Q: The target is a DUF4944 domain-containing protein from Bacillales.

Target sequence: MKKKQYLKWVLLVLILGIGGYWYYSNNAIWGTSDNGMWKANYKKNSDETVGGWIGHIEQKSGGKVQIKEIRFTDNEKTLMKDGNFHEKRREDGEDRSVTKLDPFSTDFYLGNPPKKNHVYKLHITWEKKGHFQTDTFRLK

Starting minibinder sequence: SEDLDLAREALRRFRRAHEYIARLVDRQENPADAYQGIAEHAISLREKVVIVADAVEEESDELAQIKKEMEEVAGDVGKLIDKIEAKKKEAEN

This is the structural model for those sequences.
């Protein structure tokens, strides 16, 4: 009886993540590129099973583009680089490129909380009709 | 039952977490210290899965099956941790 009740409490605590980050969801850092094309955030993961902090980027304008690279930096030190946006051909040959009805959006990083007085930037390189551009912006 | 529903929900969350971390690891190039951070999260996930799986009582065939599936997830996360450590070692070169 007590063992079974204890189990339920252990499961709830572990699954729900009651262990102290409950309060920090509003401490996210955010940014928008100067051209308004990209919005991104780096915030505490609401899914405490995974934990950590999650970076997310969304395309807000500019239509269909081909993403070439996303790079996330901490004081100019690269925390992640993803240049694998050339879509794998599916077994059936279907192209998974971004369509004009599905603006680009992805989670780009799982990591630790941002450090005070550190500069966090995203660098997104994309191509449209042979024109390459890198948009760099700070999350704060 | 409430126990069965809770165990099913825990299993679902563990599977999603495993798949999520695995997807990020497969897509990205990270420096060694970033891979270390990812590995720490995967290790924490495995610890949670083991703790919960050990706490599941085999009072029914359904609970016993869920416990077995949780143990399989713990093994899969263990393999993921090994993969992350290998990628970390490659990144140190």
């Amino acid at each position: 009886m007590k063992k079974k009740q204890y189990l339920k409490w252990v499961l709830l605590v572990l699954i729900l993540g009651i262990g102290g980050y409950w309060y920090y969801s509003n401490n996210a850092i955010w940014g928008t590129s100067d051209n308004g094309m990209w919005k991104a955030n780096y915030k505490k993961n609401s899914d405490e099973t995974v934990g950590g902090w999650i970076g997310h980027i969304e395309q807000k304008s500019g239509g269909k583009v081909q993403i070439k690279e996303i790079r996330f930096t901490d004081n100019e030190k690269t925390l992640m680089k993803d240049g694998n946006f050339h879509e794998k051909r599916r077994e059936d040959g279907e192209d998974r490129s971004v369509t004009k009805l599905d603006p680009f959006s992805t989670d780009f990083y799982l990591g630790n909380p941002p450090k005070k007085n550190h500069v966090y930037k995203l660098h997104i390189t994309w191509e449209k009709k042979g024109h390459f551009q890198t948009d760099t912006f700070r999350l704060k | 039952s409430e126990d069965l529903d809770l165990a099913r929900e825990a299993l679902r969350r563990f599977r999603r977490a495993h798949e999520y971390i695995a997807r990020l690891v497969d897509r990205q190039e990270n420096p060694a210290d970033a891979y270390q951070g990812i590995a720490e999260h995967a290790i924490s996930l495995r610890e949670k899965v083991v703790i919960v799986a050990d706490a599941v009582e085999e009072e029914s065939d359904e609970l016993a099956q869920i416990k077995k599936e949780m143990e399989e997830v713990a093994g899969d996360v263990g393999k993921l941790i090994d993969k992350i450590e290998a990628k970390k070692k490659e990144a140190e070169n």

A: All structures and binding outcomes here are computed predictions, not laboratory measurements.

Q: The first trial puts tryptophan in place of the binder's Asp33, a helix 2 residue that forms a salt bridge with target Lys77. Does this weaken binding?

A: No, predicted binding is about the same, and the starting design remains the parent sequence. Tryptophan lies against target Leu79 and Lys115, so new packing may offset the lost charge pair.

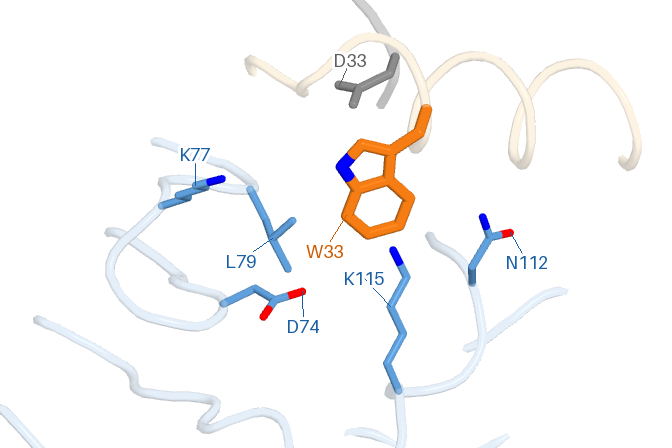
Tryptophan (orange) in place of Asp33 (gray), with target Lys77, Leu79 and Lys115 in blue. Each close-up shows one of several predicted models, with close polar atoms joined by dashes; only those that persist from model to model count as bonds in the text.

Q: Lys48, in binder helix 2, hydrogen-bonds to the backbone of target Glu48. How does threonine in its place change binding?

A: It erodes predicted binding and is not kept. The variant has no reliable modelled placement. Threonine is probably too short to reach that backbone.

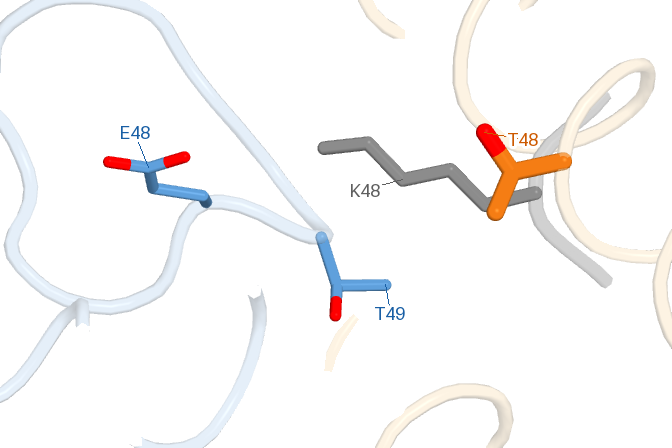
Threonine in place of Lys48, with target Glu48 and Thr49.

Q: His41, also in helix 2, rests against target Gly52 and Leu110. Is glutamate in its place a favorable change?

A: No, the prediction is unfavorable, so histidine stays. The new contacts are uncertain, but a charged carboxylate may be a poor replacement for a ring lying against glycine and leucine.

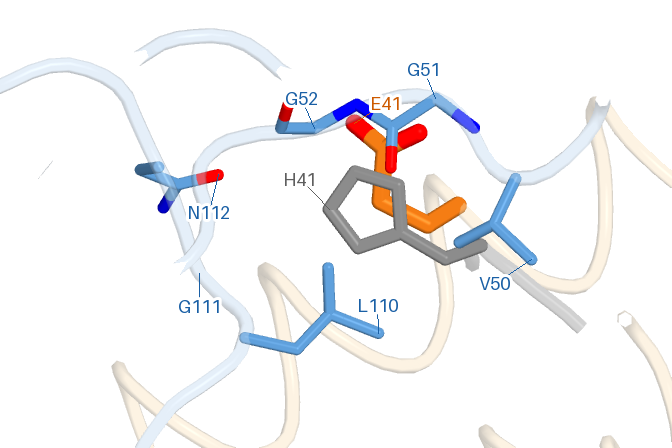
Glutamate in place of His41, with target Gly51, Gly52, Leu110 and Gly111.

Q: Asn30, in the loop between binder helices 1 and 2, hydrogen-bonds to the backbone of target Leu79. Is phenylalanine in its place harmful or helpful?

A: Harmful, according to the prediction, and it is dropped. No dependable arrangement of the complex emerges. Phenylalanine's side chain cannot donate that hydrogen bond, and its bulk may not suit the loop.

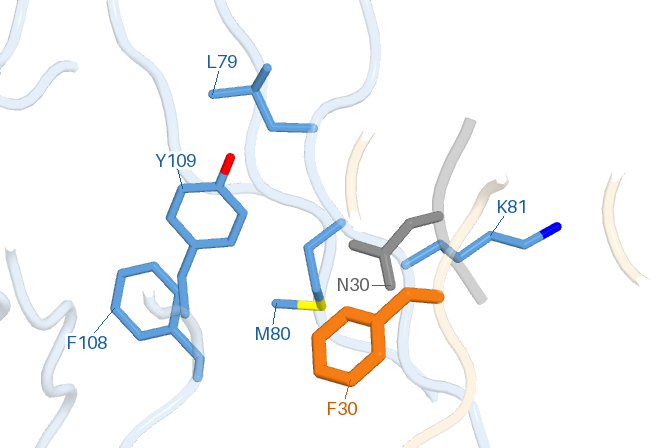
Phenylalanine in place of Asn30, with target Leu79, Met80 and Tyr109.

Q: Would aspartate in place of Asn30, beside that same target backbone, be a step backward?

A: Yes, predicted binding worsens, and asparagine stays. The placement is again uncertain. Aspartate is nearly the same size, so bulk alone seems not to explain both results. Both substitutions remove the amide's hydrogen-bond donor, which may matter in this version of the loop.

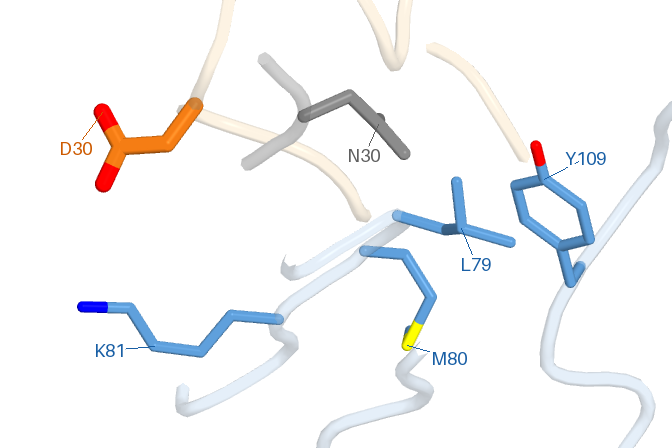
Aspartate in place of Asn30, overlaid on the earlier design's pose, with target Leu79, Met80 and Lys81.

Q: Tyr20, in binder helix 1, touches target Val50, Ile54 and Asp107, and hydrogen-bonds to that aspartate. Does phenylalanine in its place make a weaker binder?

A: No, a far stronger one is predicted, and it becomes the parent sequence. The ring keeps those neighbors and adds target Leu110, while the hydrogen bond disappears and binder Ile21 loses contact with target Val50. This largely nonpolar patch probably prefers a ring with no hydroxyl to bury.

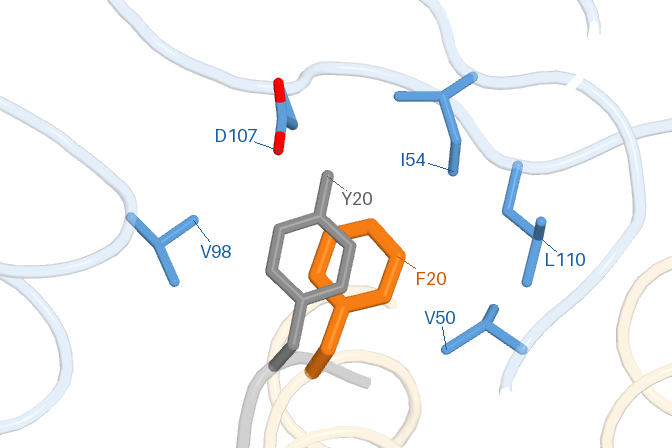
Phenylalanine in place of Tyr20, with target Val50, Ile54, Asp107 and Leu110.

Q: With Phe20 carried forward, what does glutamine in place of Lys48 do, given the lysine's hydrogen bond to the backbone of target Glu48?

A: It sharply erodes predicted binding and is set aside, with no trustworthy structure to inspect. Glutamine and threonine can both donate hydrogen bonds, so lysine's reach or positive charge may be what counts.

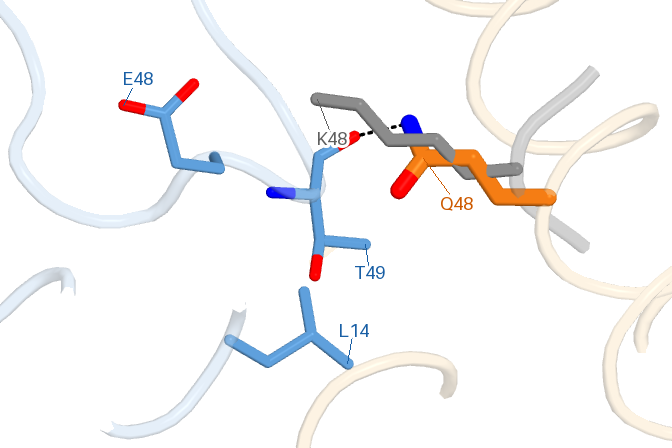
Glutamine in place of Lys48, with target Leu14, Glu48 and Thr49.

Q: Glu29, in the binder loop, meets target Lys81 through a salt bridge and a hydrogen bond between their backbones. Is lysine in its place favorable?

A: No, it is predicted to be very unfavorable, so glutamate stays. The binder cannot be placed with confidence. Putting a positive charge beside target Lys81 plausibly creates repulsion and disturbs the backbone pairing too.

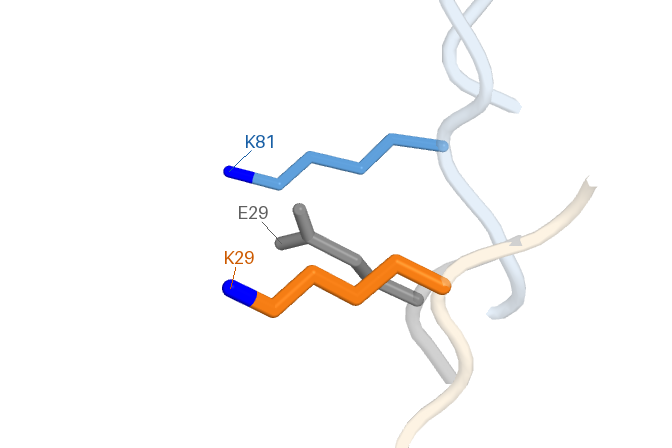
Lysine in place of Glu29, with target Lys81.

Q: Its loop neighbor Gln28 sits against target Met80 and Asp82 and hydrogen-bonds to the backbone of target Phe108. Does lysine in place of Gln28 harm or help?

A: It greatly harms computed binding and is not kept. Its contacts are unresolved. Although an aspartate is nearby, the site may need a neutral amide, which can both donate and accept hydrogen bonds.

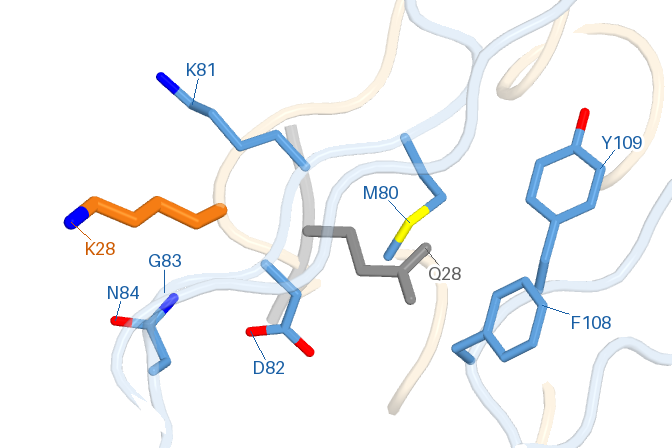
Lysine in place of Gln28, overlaid on the earlier design's pose, with target Met80, Asp82 and Phe108.

Q: Glu57, in the loop after binder helix 2, only grazes target Lys3 and Lys4. Would aspartate in its place be a step backward?

A: No, the prediction is more like standing still, and the parent sequence is unchanged. Aspartate brushes target Lys3, and elsewhere binder Asn30 gains contact with target Met80. A peripheral position that keeps its charge probably has little to lose.

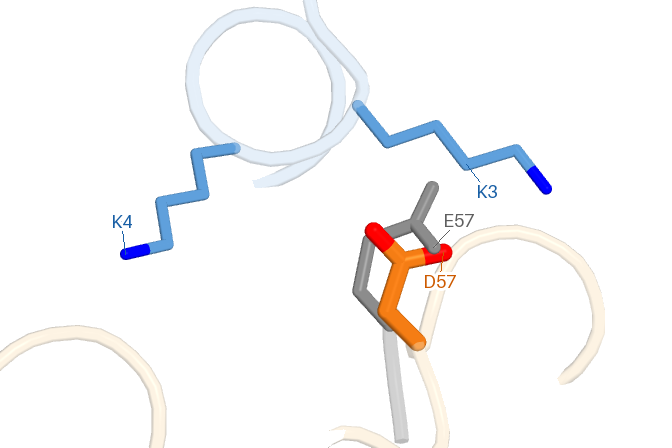
Aspartate in place of Glu57, with target Lys3 and Lys4.

Q: Arg13, in binder helix 1, makes only light contact with target Asp47 and Thr49. Does glycine in its place weaken binding?

A: Yes, predicted binding is far weaker, so arginine stays. No clear binding geometry emerges, and such faint contacts hardly explain the loss. Glycine's flexibility may destabilize the helix.

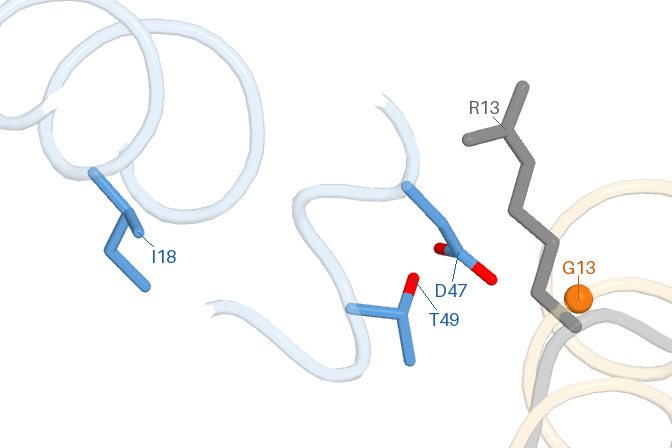
Glycine in place of Arg13, with target Ile18, Asp47 and Thr49.

Q: Back at binder Gln28, which contacts target Met80, Asp82 and the Phe108 backbone, how does aspartate in its place change binding?

A: It severely erodes modelled binding and is discarded. The placement is unreliable, but aspartate is shorter and could repel target Asp82. With either charge faring badly, glutamine's length and neutral amide look important.

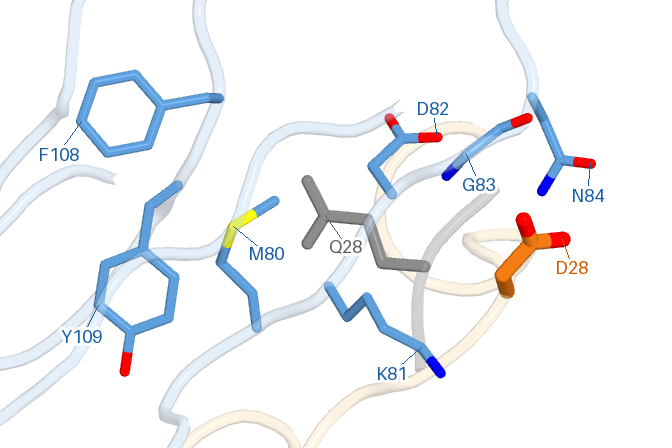
Aspartate in place of Gln28, overlaid on the earlier design's pose, with target Met80, Asp82 and Phe108.

Q: Is asparagine in place of His41, the binder ring lying against target Gly52 and Leu110, a favorable change?

A: No, it is predicted to be unfavorable, and histidine remains. Asparagine still touches target Leu110 and hydrogen-bonds to the backbone of target Gly52. Elsewhere, binder Ala34 meets target Tyr109, while binder Arg27 loses a backbone hydrogen bond to target Asn84. Together with the glutamate result, this suggests that the ring's broad face is worth more than an added hydrogen bond.

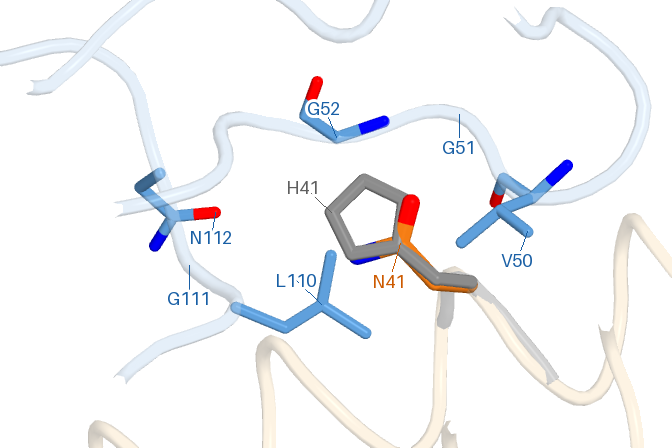
Asparagine in place of His41, with target Gly52, Leu110 and Gly111.

Q: Pro31, in the binder loop, leans on target Leu79. Is serine in its place harmful or helpful?

A: Helpful, by the prediction, and Ser31 joins Phe20 in the parent sequence. Serine still touches target Leu79, and their backbones now share a hydrogen bond. Proline lacks a backbone NH, so supplying one, or relaxing the loop, probably improves pairing with this target strand.

Other contacts shift too. Binder Glu19 gains a salt bridge with target Arg90, while binder Arg27 and Gln28 gain hydrogen bonds to the target's Asp107 backbone and Asp82, respectively. Lost are the backbone bond from binder Arg27 to target Asn84, the salt bridge from binder Glu29 to target Lys81, and the bond from binder Asn30 to target Leu79.

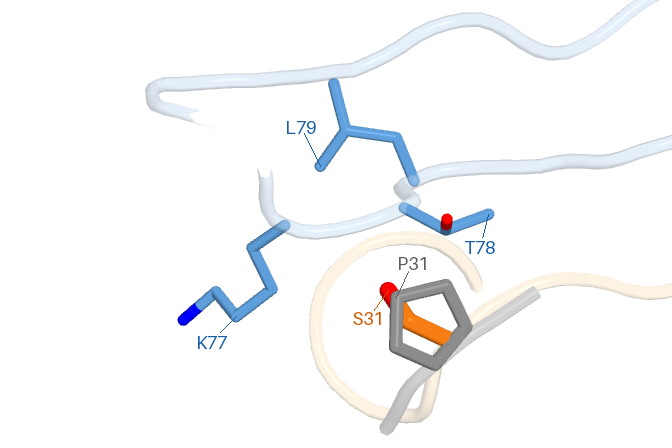
Serine in place of Pro31, with target Lys77, Thr78 and Leu79.

Q: In this parent sequence, Arg13 forms a salt bridge with target Asp47. Would lysine in its place set the binder back?

A: No, predicted binding holds about steady, and arginine is retained. Lysine only skims target Asp47 and Thr49, so the salt bridge seems dispensable. Unlike glycine, lysine preserves both positive charge and a preference for helices, and either could explain the difference.

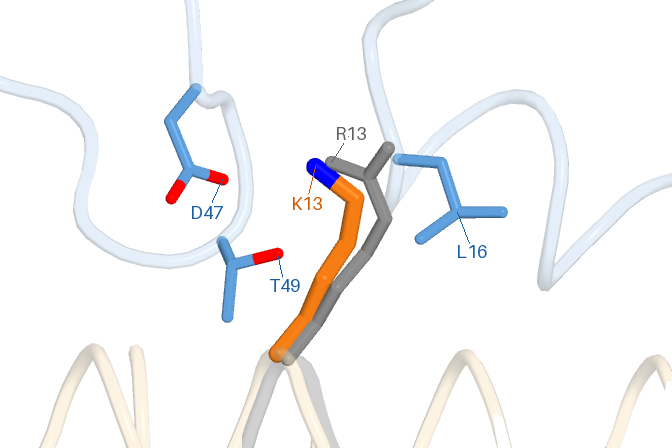
Lysine in place of Arg13, with target Leu16, Asp47 and Thr49.

Q: Leu24, in binder helix 1, is just within reach of target Asp107, Phe108, Tyr109 and Leu110. Does histidine in its place make a weaker binder?

A: No, a stronger one is predicted, and it becomes the parent sequence. Histidine hydrogen-bonds to target Asp107 and nestles against target Phe108 and Tyr109. Binder Ala17 gains contact with target Val50, and binder Phe20 and Ile21 with target Tyr109. Meanwhile, Phe20 leaves target Asp107 and Leu110, and binder Glu19 loses its salt bridge with target Arg90. A polar ring likely suits a strand that offers both a carboxylate and aromatic neighbors.

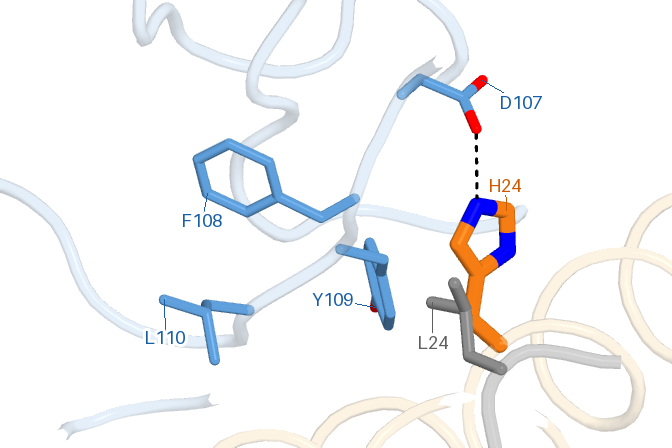
Histidine in place of Leu24, with target Asp107, Phe108, Tyr109 and Leu110.

Q: Which design is best overall?

A: The one with phenylalanine in place of Tyr20, histidine in place of Leu24 and serine in place of Pro31. It is predicted to bind far better than the starting design, with a confidently modelled interface.

Final sequence: SEDLDLAREALRRFRRAHEFIARHVDRQENSADAYQGIAEHAISLREKVVIVADAVEEESDELAQIKKEMEEVAGDVGKLIDKIEAKKKEAEN

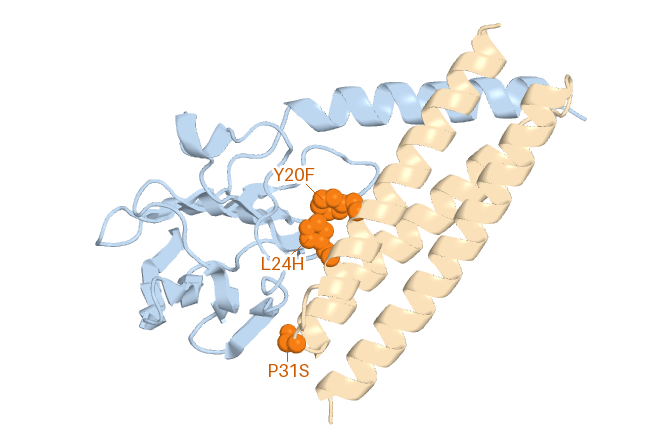
The whole final complex, with the target in pale blue, the binder in pale orange and side chains that differ from the start as orange spheres.

Q: What does this target want from a binder?

A: On binder helix 1, the predictions favor a nonpolar ring at position 20, against target Val50, Ile54 and Tyr109, and a hydrogen-bonding ring at 24, beside target Asp107. In the binder loop, they favor neutral glutamine at 28, glutamate over lysine at 29, and serine over proline at 31, with the backbones of the last two pairing with target Lys81 and Leu79. On helix 2, they favor histidine at 41, against the target's glycine-rich loops, and long, positive lysine at 48, reaching the backbone of target Glu48. Binder Leu6 and Val52 also cover target Leu11, and binder Asp3 and Glu59 pair with target Lys8 and Lys4, though no trial tests these contacts.

Binder positions 33 and 57 tolerate the substitutions tried, and 13 accepts lysine. The predictions argue against glycine at 13, either charge at 28, charge reversal at 29, giving up the ring at 41, and shorter neutral side chains at 48. They also disfavor phenylalanine or aspartate in place of Asn30, at least while proline follows it.